# Ranked variants of a minibinder against NikD

A methionine, set in a loop between a proline and a glutamate, was a distinctive feature of the site examined on the nickel import system ATP-binding protein NikD. A 63-residue minibinder met this site with three strands and a helix. All structures were predicted, and every binding outcome was computed from them rather than measured.

Target sequence: MSETILEVTDLKTQFYTERGVVRAVDGVSFDVKQGEIVGLVGESGAGKSVTTSSVMRLIEEPGEVVGGEVDYMGRTIVGFDDTGEELVPRDDMLSESEMREDVRGNEIAIIFQDPMESLNPVYTVGGQVKEFIEINRDIDGKEAKAEAIEMLRRVGIPEAAERYDDYPHEFSGGMRQRVLIAMALGCRPNLIIADEPTTALDVTVEGQILELVDDLQEEFGTSFIWVTHDMGVVAEICDRVNVMYLGQIVEQGPVDEIFHDTQHPYTEALLNSIPRPDRTVGDLEPIEGTMPGAMNPPSGCRFHPRCPDAREPCREVAPEFRVAAETADGSPHRAACLKHEDVGYWDAGPLDSGASETTPAGADAAAEEGER

Starting binder sequence: DDPDFDIRVWMKEYDPGIWSAFASVIDKKTEQAEHLNLGQTRDKDLSRAFVIRRARDYLRENR

Here is the predicted structure of the unmutated complex.
Amino acid sequence: MSETILEVTDLKTQFYTERGVVRAVDGVSFDVKQGEIVGLVGESGAGKSVTTSSVMRLIEEPGEVVGGEVDYMGRTIVGFDDTGEELVPRDDMLSESEMREDVRGNEIAIIFQDPMESLNPVYTVGGQVKEFIEINRDIDGKEAKAEAIEMLRRVGIPEAAERYDDYPHEFSGGMRQRVLIAMALGCRPNLIIADEPTTALDVTVEGQILELVDDLQEEFGTSFIWVTHDMGVVAEICDRVNVMYLGQIVEQGPVDEIFHDTQHPYTEALLNSIPRPDRTVGDLEPIEGTMPGAMNPPSGCRFHPRCPDAREPCREVAPEFRVAAETADGSPHRAACLKHEDVGYWDAGPLDSGASETTPAGADAAAEEGER
Amino acid sequence: DDPDFDIRVWMKEYDPGIWSAFASVIDKKTEQAEHLNLGQTRDKDLSRAFVIRRARDYLRENR
């Protein structure tokens, strides 16, 4: 049984623009268990990075976290009290000083997407790893240097003690990414947020990094949130998956269930749009349409304008995020799709006015409500 | 400044002595928001100029 280390409940983050309010995260709930790799996936603009930045309290104007709760190992990062007139931040939320000193870096670390831009070119790689460890751990410089060399060795930097004194330009892109992983791990975090960490890498280097992460997770028991738009990466490394669409989670469950018993049409579209080892290139289908704006999202199911399975209730009834399928180990597999609700989805026809087959035969030409 | 995007950048002292760079990007046509993590540095002044360049490079690469 795995302990929950992070719990996110009904998280809401909005951006205030001259044209209106963008609801970038609009009621997101998920958790992370100790030693678990949890995927957060979806198209660009779905709210993935805003979610993780909200968890870390890194949202600044014009953005604001306006609701929800984020609990990290019994400590409140985000929380609100309802006064009846407004929501106000809870008194027991960690202060910014506590977030900076006690959470960011040493408990929850971030691995950045671009390794070249994250290392200062005028300092040695080893020196930077050492300094990051010194800032985030209570150890002296000699001990920090030894730890930095060990972390470089563990992430697969050959001759780590010698390469400690090398500069960033002397490393390949894949080796620089390994250095960033070493920096994060050197702080001994319980949770790492990996925000598109392999997107800038070629497929061969990506595979090496994913294998490294899997090995290190086994060794250290570190938990991960893996933010990506690539379902292939998810299949390879994640234990559970959260699929985001337009600021909401639309499907959530164990990775095997998401891939082999998909319960939301958006998730199915994502799976069909990417190359996978068990598919040929000729079978790939792009997701039709573009994600609508988060300022004025579609009524009902937000995916209905792009959904091949949409029916009339999908235009008007917002789906509940509920258990949608049984899983082999009894863990929940949830989806926000009206197929799983008692709201008449299966009684309606395809998106053509809700008229059933009972009207076409001999009714009359005026019975054509045809919104097809 | 940009005709297609509303971009806001900032620096935050993420850890003591370490500055992290961030951006919010709102696409004016799609009305979608992204939050970018643009890296960490100990040099706040270099980091600010760097953040501005990174945000613009991101937009070119993803357009």
């Amino acid at each position: 049984m795995s302990e929950t280390i992070l719990e996110v409940t009904d998280l809401k983050t909005q951006f205030y623009t001259e044209r209106g309010v963008v609801r970038a995260v609009d009621g997101v709930s998920f958790d992370v268990k100790q030693g678990e790799i949890v995927g957060l996936v979806g198209e660009s603009g779905a709210g993935k990075s805003v979610t993780t930045s909200s968890v870390m309290r890194l949202i600044e104007e014009p953005g604001e976290v306006v609701g929800g709760e984020v609990d990290y190992m019994g400590r409140t990062i985000v929380g609100f009290d309802d006064t009846g007139e407004e929501l106000v931040p809870r008194d027991d939320m960690l202060s910014e000083s506590e977030m900076r000193e006690d959470v960011r870096g040493n408990e929850i670390a971030i691995i950045f997407q671009d390794p070249m831009e994250s290392l200062n070119p005028v300092y040695t790689v080893g020196g930077q790893v050492k300094e990051f460890i010194e800032i985030n751990r209570d150890i002296d410089g000699k001990e920090a240097k030894a730890e930095a060399i060990e972390m470089l060795r563990r992430v697969g930097i050959p001759e780590a003690a010698e390469r400690y004194d090398d500069y960033p330009h002397e490393f390949s892109g894949g080796m620089r990414q390994r250095v960033l992983i070493a920096m994060a791990l050197g702080c001994r975090p319980n949770l790492i947020i990996a925000d598109e960490p392999t997107t800038a890498l070629d497929v061969t280097v990506e595979g090496q990094i994913l294998e490294l992460v899997d090995d290190l997770q086994e060794e250290f028991g570190t938990s991960f949130i893996w933010v990506t738009h690539d379902m292939g990466v998810v299949a390879e490394i994640c234990d559970r998956v959260n699929v985001m669409y337009l600021g909401q989670i639309v499907e959530q469950g164990p990775v095997d269930e998401i891939f082999h018993d998909t319960q939301h049409p958006y998730t199915e579209a994502l799976l069909n749009s990417i190359p996978r080892p068990d598919r040929t290139v000729g079978d790939l289908e792009p997701i039709e349409g573009t994600m609508p704006g988060a300022m004025n999202p579609p009524s009902g199911c937000r995916f209905h304008p792009r959904c091949p399975d949409a029916r009339e209730p999908c235009r008007e009834v917002a789906p509940e995020f509920r258990v949608a399928a049984e899983t082999a180990d009894g863990s929940p597999h949830r989806a926000a799709c009206l197929k799983h609700e008692d709201v008449g989805y299966w009684d309606a026809g395809p998106l053509d006015s809700g008229a059933s087959e009972t009207t076409p035969a001999g009714a009359d030409a005026a019975a054509e409500e045809g919104e097809r | 400044d940009d005709p297609d995007f509303d971009i806001r950048v900032w620096m935050k002292e993420y850890d003591p002595g370490i500055w992290s760079a961030f951006a919010s990007v709102i696409d004016k046509k799609t009305e979608q928001a992204e939050h970018l993590n643009l890296g960490q540095t100990r040099d706040k002044d270099l980091s600010r100029a760097f953040v501005i360049r990174r945000a613009r490079d991101y937009l070119r690469e993803n357009r």

Each variant was built on and compared with the reference, meaning the best design up to that point. All changes were made in the binder.

## p.Glu13Asp/p.Thr30Val

With p.Glu13Asp/p.Thr30Val, the modelled complex seemed about as tightly bound as the starting one. Binder Asp13, in the first strand, settled against target Arg100, which the glutamate had only grazed, and binder loop residue Val30 formed a main-chain hydrogen bond with target Gly293. Losses elsewhere, including the hydrogen bond from binder Asn37 to target Asp195, may have offset these gains. The starting design remained the reference.

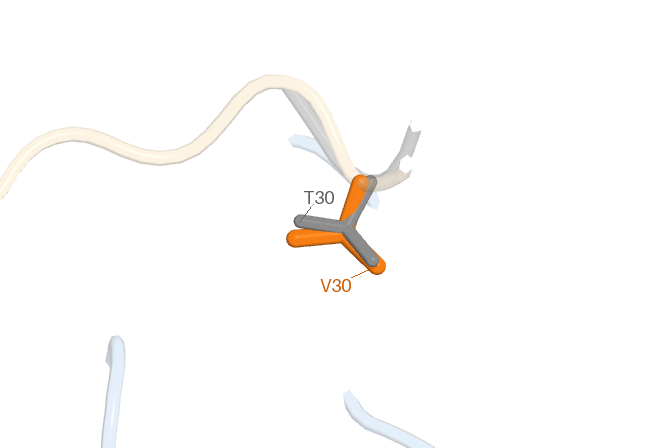
The p.Thr30Val change, with no target residue near enough to be drawn; close-ups show the old side chain in gray, the new one in orange and target residues in blue. Only one of the repeated predictions is pictured each time, with dashes for its possible hydrogen bonds; the text goes by what most predictions agree on, which may be fewer bonds.

## p.Asn37Leu/p.Gln40Trp

In silico, the affinity of the p.Asn37Leu/p.Gln40Trp variant declined relative to the reference. Both original amides, in the binder's third strand, had rested on target Phe112, and Asn37 had also hydrogen-bonded to target Asp195. The variant could not be placed reliably on the target, so its contacts offered no explanation. Neither change was kept.

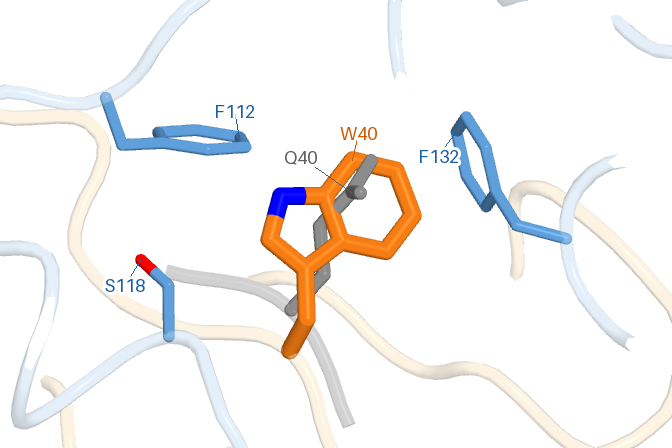
The p.Gln40Trp change, laid onto the reference pose, with target Phe112, Ser118 and Phe132.

## p.Asp15Met/p.Arg42Gln

Judged against the reference, the p.Asp15Met/p.Arg42Gln variant's predicted hold on the target was far firmer. In the binder's first strand, Asp15 had hydrogen-bonded to target Asn136, whereas Met15 lay against target Arg104, Gly105 and Phe132. A flexible, nonpolar side chain plausibly suited this partly hydrophobic patch better than a carboxylate. Binder loop residue 42 gave up its salt bridge with target Glu131 and only skimmed the surface. The two effects were not separated, and both changes entered the new reference.

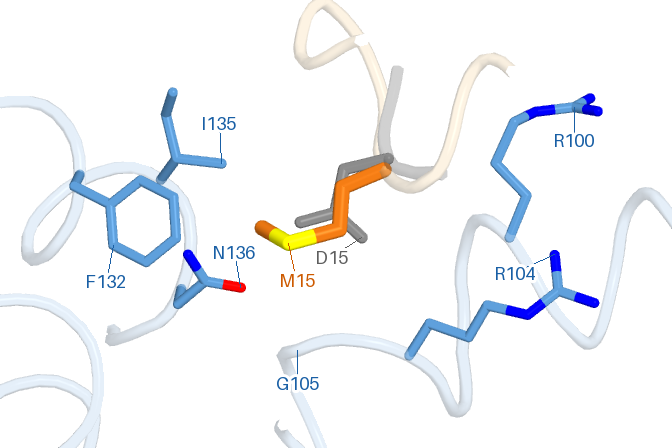
The p.Asp15Met change among target Arg104, Gly105, Phe132, Ile135 and Asn136.

## p.Ile18Leu/p.Leu38Arg/p.Tyr58Glu

The p.Ile18Leu/p.Leu38Arg/p.Tyr58Glu changes greatly weakened predicted binding. Binder residue 18 stayed on target Phe132. In the binder's third strand, Arg38 formed a salt bridge with target Glu117 but lost the leucine's packing and main-chain hydrogen bond with target Met116. In the binder's helix, Tyr58 had engaged target Gln113 and Asp114, while Glu58 found no lasting partner, perhaps repelled by that aspartate. Either loss could have mattered, and the variant was dropped.

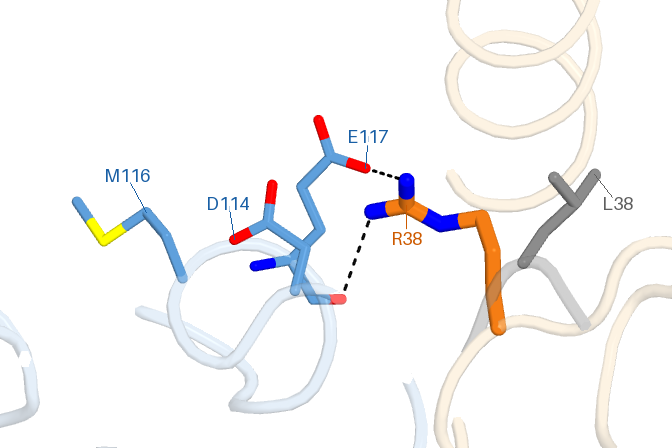
The p.Leu38Arg change beside target Asp114, Met116 and Glu117.

## p.Leu38Ile

Swapped into the reference, p.Leu38Ile did not appreciably alter computed binding. Binder Ile38 lost the leucine's contacts with target Met116 and merely brushed target Glu117 and Ser118. Binder Tyr58 also lost its hydrogen bond to target Gln113. The contacts did not explain why these losses were tolerated. The reference retained leucine.

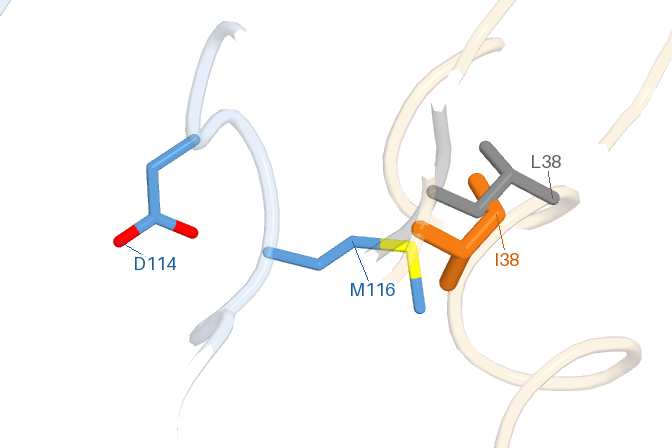
The p.Leu38Ile change beside target Asp114 and Met116.

## p.Glu31Ile/p.Gln32Phe

The p.Glu31Ile/p.Gln32Phe pair gave a worse predicted binder. In the binder's third strand, Ile31 still touched target Arg19 and Met295 but could not reproduce the glutamate's salt bridge with the arginine. Binder Phe32 stayed on target Gly45 without the glutamine's hydrogen bonds to the backbone of target Met291 and Pro292. Nonpolar contact apparently did not repay the lost polar bonds, and the reference stood.

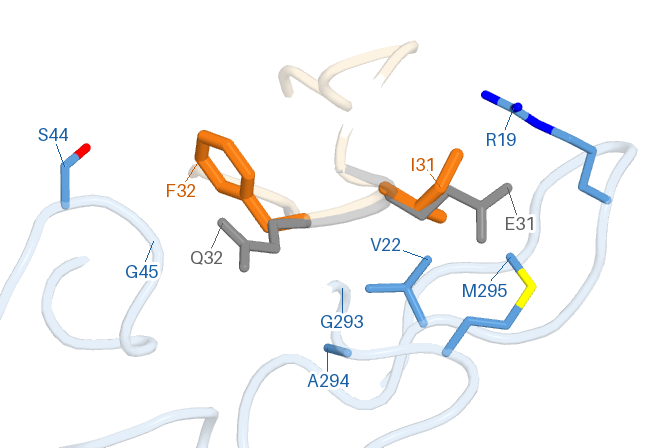
The p.Glu31Ile/p.Gln32Phe changes with target Arg19, Gly45, Gly293 and Met295.

## p.Trp10Asn/p.Glu13Gln

With p.Trp10Asn/p.Glu13Gln, the modelled complex seemed roughly as tightly bound as before. In the binder's first strand, Trp10 had leaned on target Glu60, and Asn10 instead hydrogen-bonded to the backbone of target Glu61, possibly an even trade. Binder residue 13 remained against target Arg100 despite losing its charge. Neither change was carried forward.

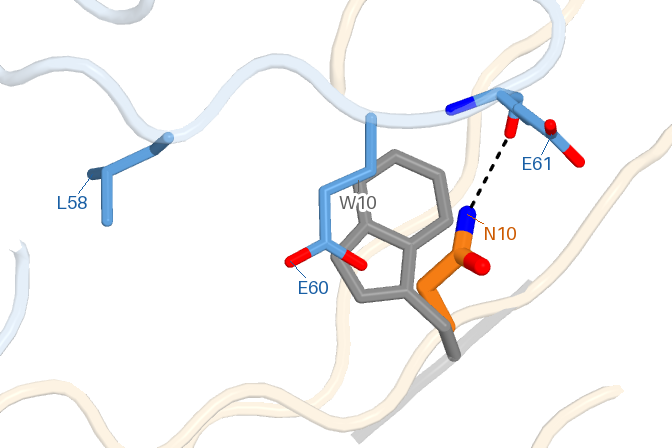
The p.Trp10Asn change near target Leu58, Glu60 and Glu61.

## p.Tyr14Asp

In silico, the affinity of the p.Tyr14Asp variant fell far below that of the reference. Binder Tyr14, in the first strand, had covered target Met56, Leu58 and Arg104, while the aspartate touched target Leu58 and Ile110. The change probably removed valuable ring packing and put a charge among hydrophobic side chains, where shedding water is costly. Tyrosine was retained.

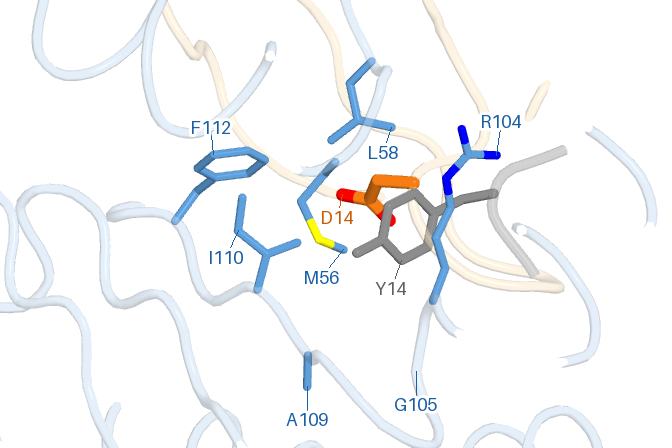
The p.Tyr14Asp change among target Met56, Leu58, Arg104 and Ile110.

## p.Lys12Tyr

Compared with the reference, the p.Lys12Tyr variant's predicted hold was looser. Binder Lys12, in the first strand, had formed salt bridges with target Glu60 and Glu96, although it lay near the like charge of target Arg104. Tyrosine kept the packing on target Leu58 and hydrogen-bonded to target Glu96 and Arg104. The salt bridges seemed to be worth more than the new bonds and the relief from repulsion, and lysine stayed.

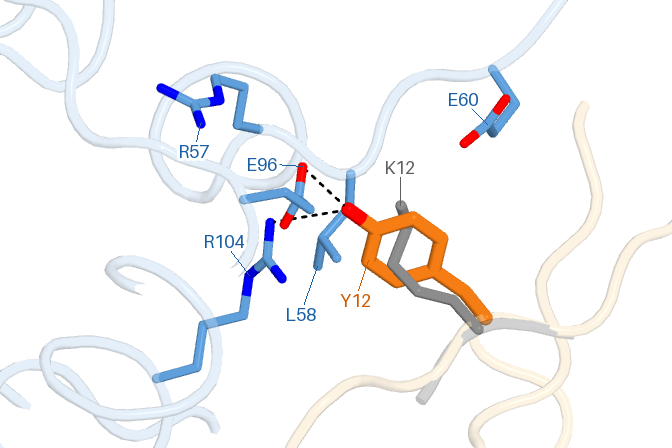
The p.Lys12Tyr change with target Leu58, Glu60, Glu96 and Arg104.

## p.Ser24Phe

The p.Ser24Phe change greatly improved predicted binding. In the binder's second strand, Ser24 had reached only target Phe15, whereas the new ring spanned target Phe15, Thr17 and Val22. Binder Trp10 also gained packing on target Phe15 and Pro62 and a hydrogen bond to the backbone of target Leu58. The phenylalanine probably covered a largely nonpolar strand surface and helped seat the tryptophan. This variant became the reference.

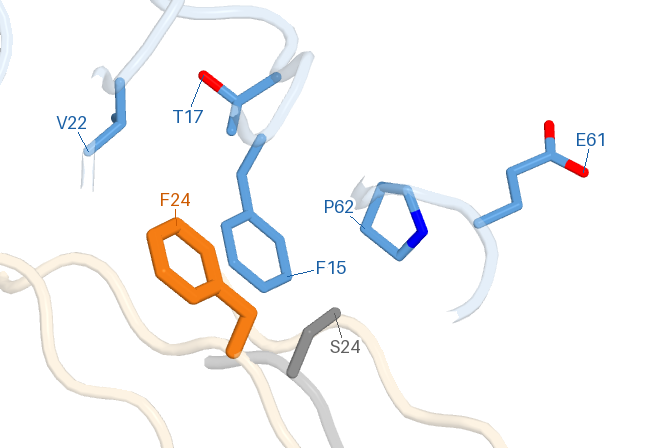
The p.Ser24Phe change facing target Phe15, Thr17, Val22 and Pro62.

## p.Phe24Val/p.Lys28Arg

Introduced into the reference, p.Phe24Val/p.Lys28Arg impaired computed binding. Binder Val24 touched target Phe15 but fell short of target Thr17 and Val22, suggesting that this position needed reach as well as hydrophobicity. Binder loop residue 28 exchanged packing on target Arg19 for a backbone hydrogen bond to it, and may also have contributed. Both changes were discarded.

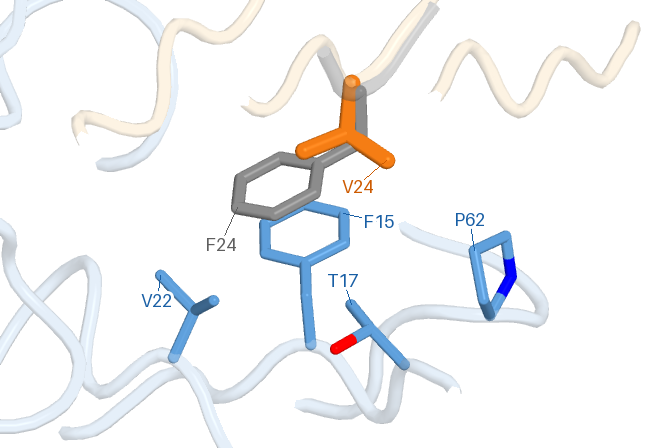
The p.Phe24Val change facing target Phe15, Thr17, Val22 and Pro62.

## p.Phe24Asp/p.Glu34Leu

The p.Phe24Asp/p.Glu34Leu pair gave a far worse predicted binder. Binder Asp24 contacted only target Phe15, and binder Leu34, in the third strand, lacked the glutamate's hydrogen bond to target Ser44. The binder shifted on the target, and its Trp10 lost contacts with target Phe15, Leu58 and Pro62. A charge on the nonpolar patch and the missing hydrogen bond were both plausible causes. The reference was unchanged.

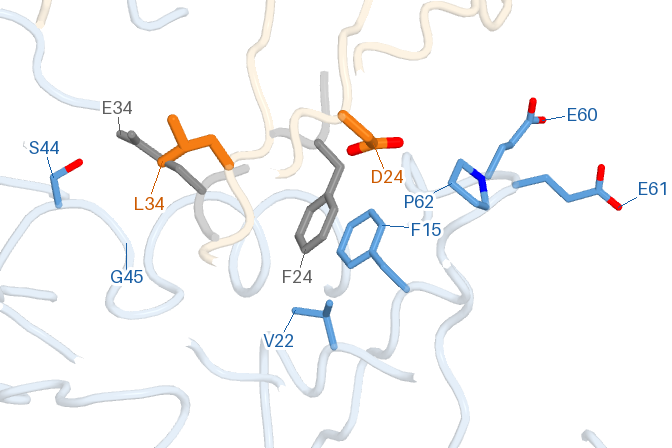
The p.Phe24Asp/p.Glu34Leu changes with target Phe15, Val22, Ser44 and Gly45.

## p.Lys12Tyr/p.Phe24Val/p.Gln40Met

With p.Lys12Tyr/p.Phe24Val/p.Gln40Met, the modelled complex seemed far more loosely bound. Binder Tyr12 replaced the lysine's salt bridges with a hydrogen bond to target Glu96, binder Val24 again reached only target Phe15, and binder Trp10 lost the contacts that had arrived with the phenylalanine. Binder Met40 added packing on target Phe132. The losses at binder positions 12 and 24 probably compounded, although the methionine's own effect was not isolated. None of the changes was kept.

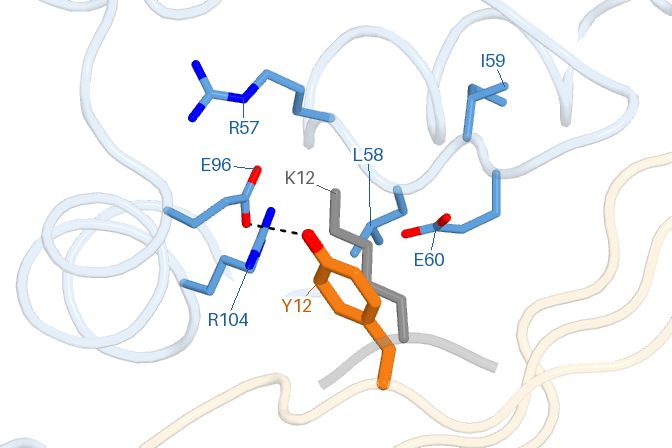
The p.Lys12Tyr change with target Arg57, Leu58, Glu60, Glu96 and Arg104.

## p.Arg8Tyr/p.Val51Leu/p.Arg54Val

In silico, the affinity of the p.Arg8Tyr/p.Val51Leu/p.Arg54Val variant improved over the reference. In the binder's first strand, Tyr8 kept the arginine's contact with target Pro62, added one with target Thr17 and hydrogen-bonded to the backbone of target Glu18. In the binder's helix, Leu51 came just within reach of target Met116, while Val54 stayed on that methionine and also met target Pro115. A closer fit in either region could have accounted for the gain, and all three changes were adopted.

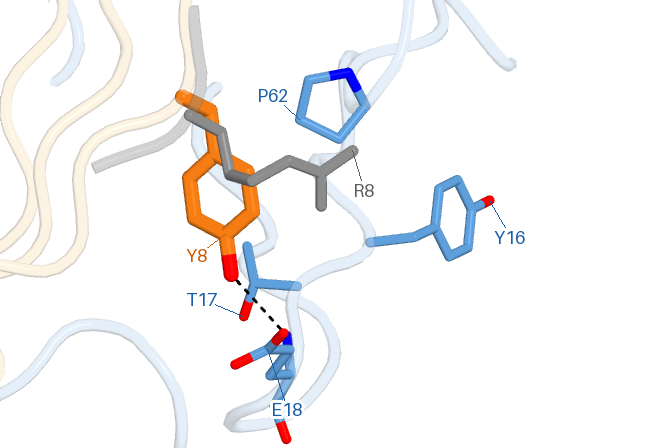
The p.Arg8Tyr change beside target Tyr16, Thr17, Glu18 and Pro62.

## Final design

The best design overall carried p.Arg8Tyr/p.Asp15Met/p.Ser24Phe/p.Arg42Gln/p.Val51Leu/p.Arg54Val. It was predicted to bind far better than the starting design, and its interface was modelled with confidence.

Final binder sequence: DDPDFDIYVWMKEYMPGIWSAFAFVIDKKTEQAEHLNLGQTQDKDLSRAFLIRVARDYLRENR

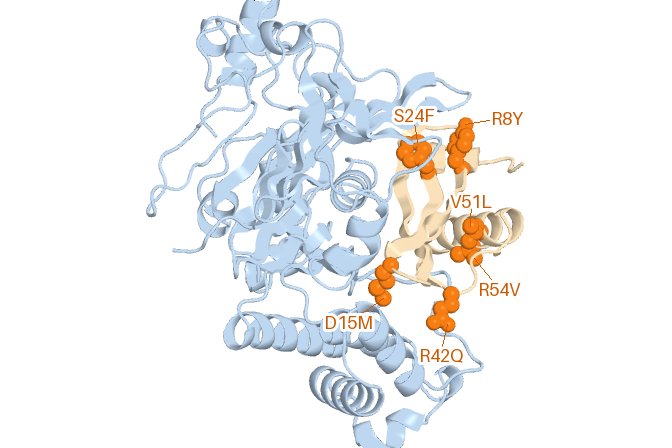
The whole final complex, with the target in pale blue, the binder in pale orange and the side chains that differ from the start as orange spheres.

## What the predictions favored

The predictions favored large aromatic side chains over the target's nonpolar patches. Single changes supported binder Phe24 across target Phe15, Thr17 and Val22, and binder Tyr14 against target Met56 and Leu58. They also supported a positive charge at binder position 12, between target Glu60 and Glu96.

Combined changes gave less direct evidence. They favored binder Met15 near target Phe132, binder Tyr8 near target Thr17 and Pro62, and a largely nonpolar binder helix face, including Val54 and Tyr58, over target Pro115 and Met116. Binder positions 31, 32, 34 and 37 fared better with their original acids and amides. Binder positions 10, 13 and 30 tolerated the changes tried, and position 38 accepted isoleucine.

The predictions disfavored short or acidic side chains at binder positions 14 and 24, loss of the charge at position 12, and hydrophobic replacements for the third strand's polar links to target Arg19, Ser44 and the backbone around Met291.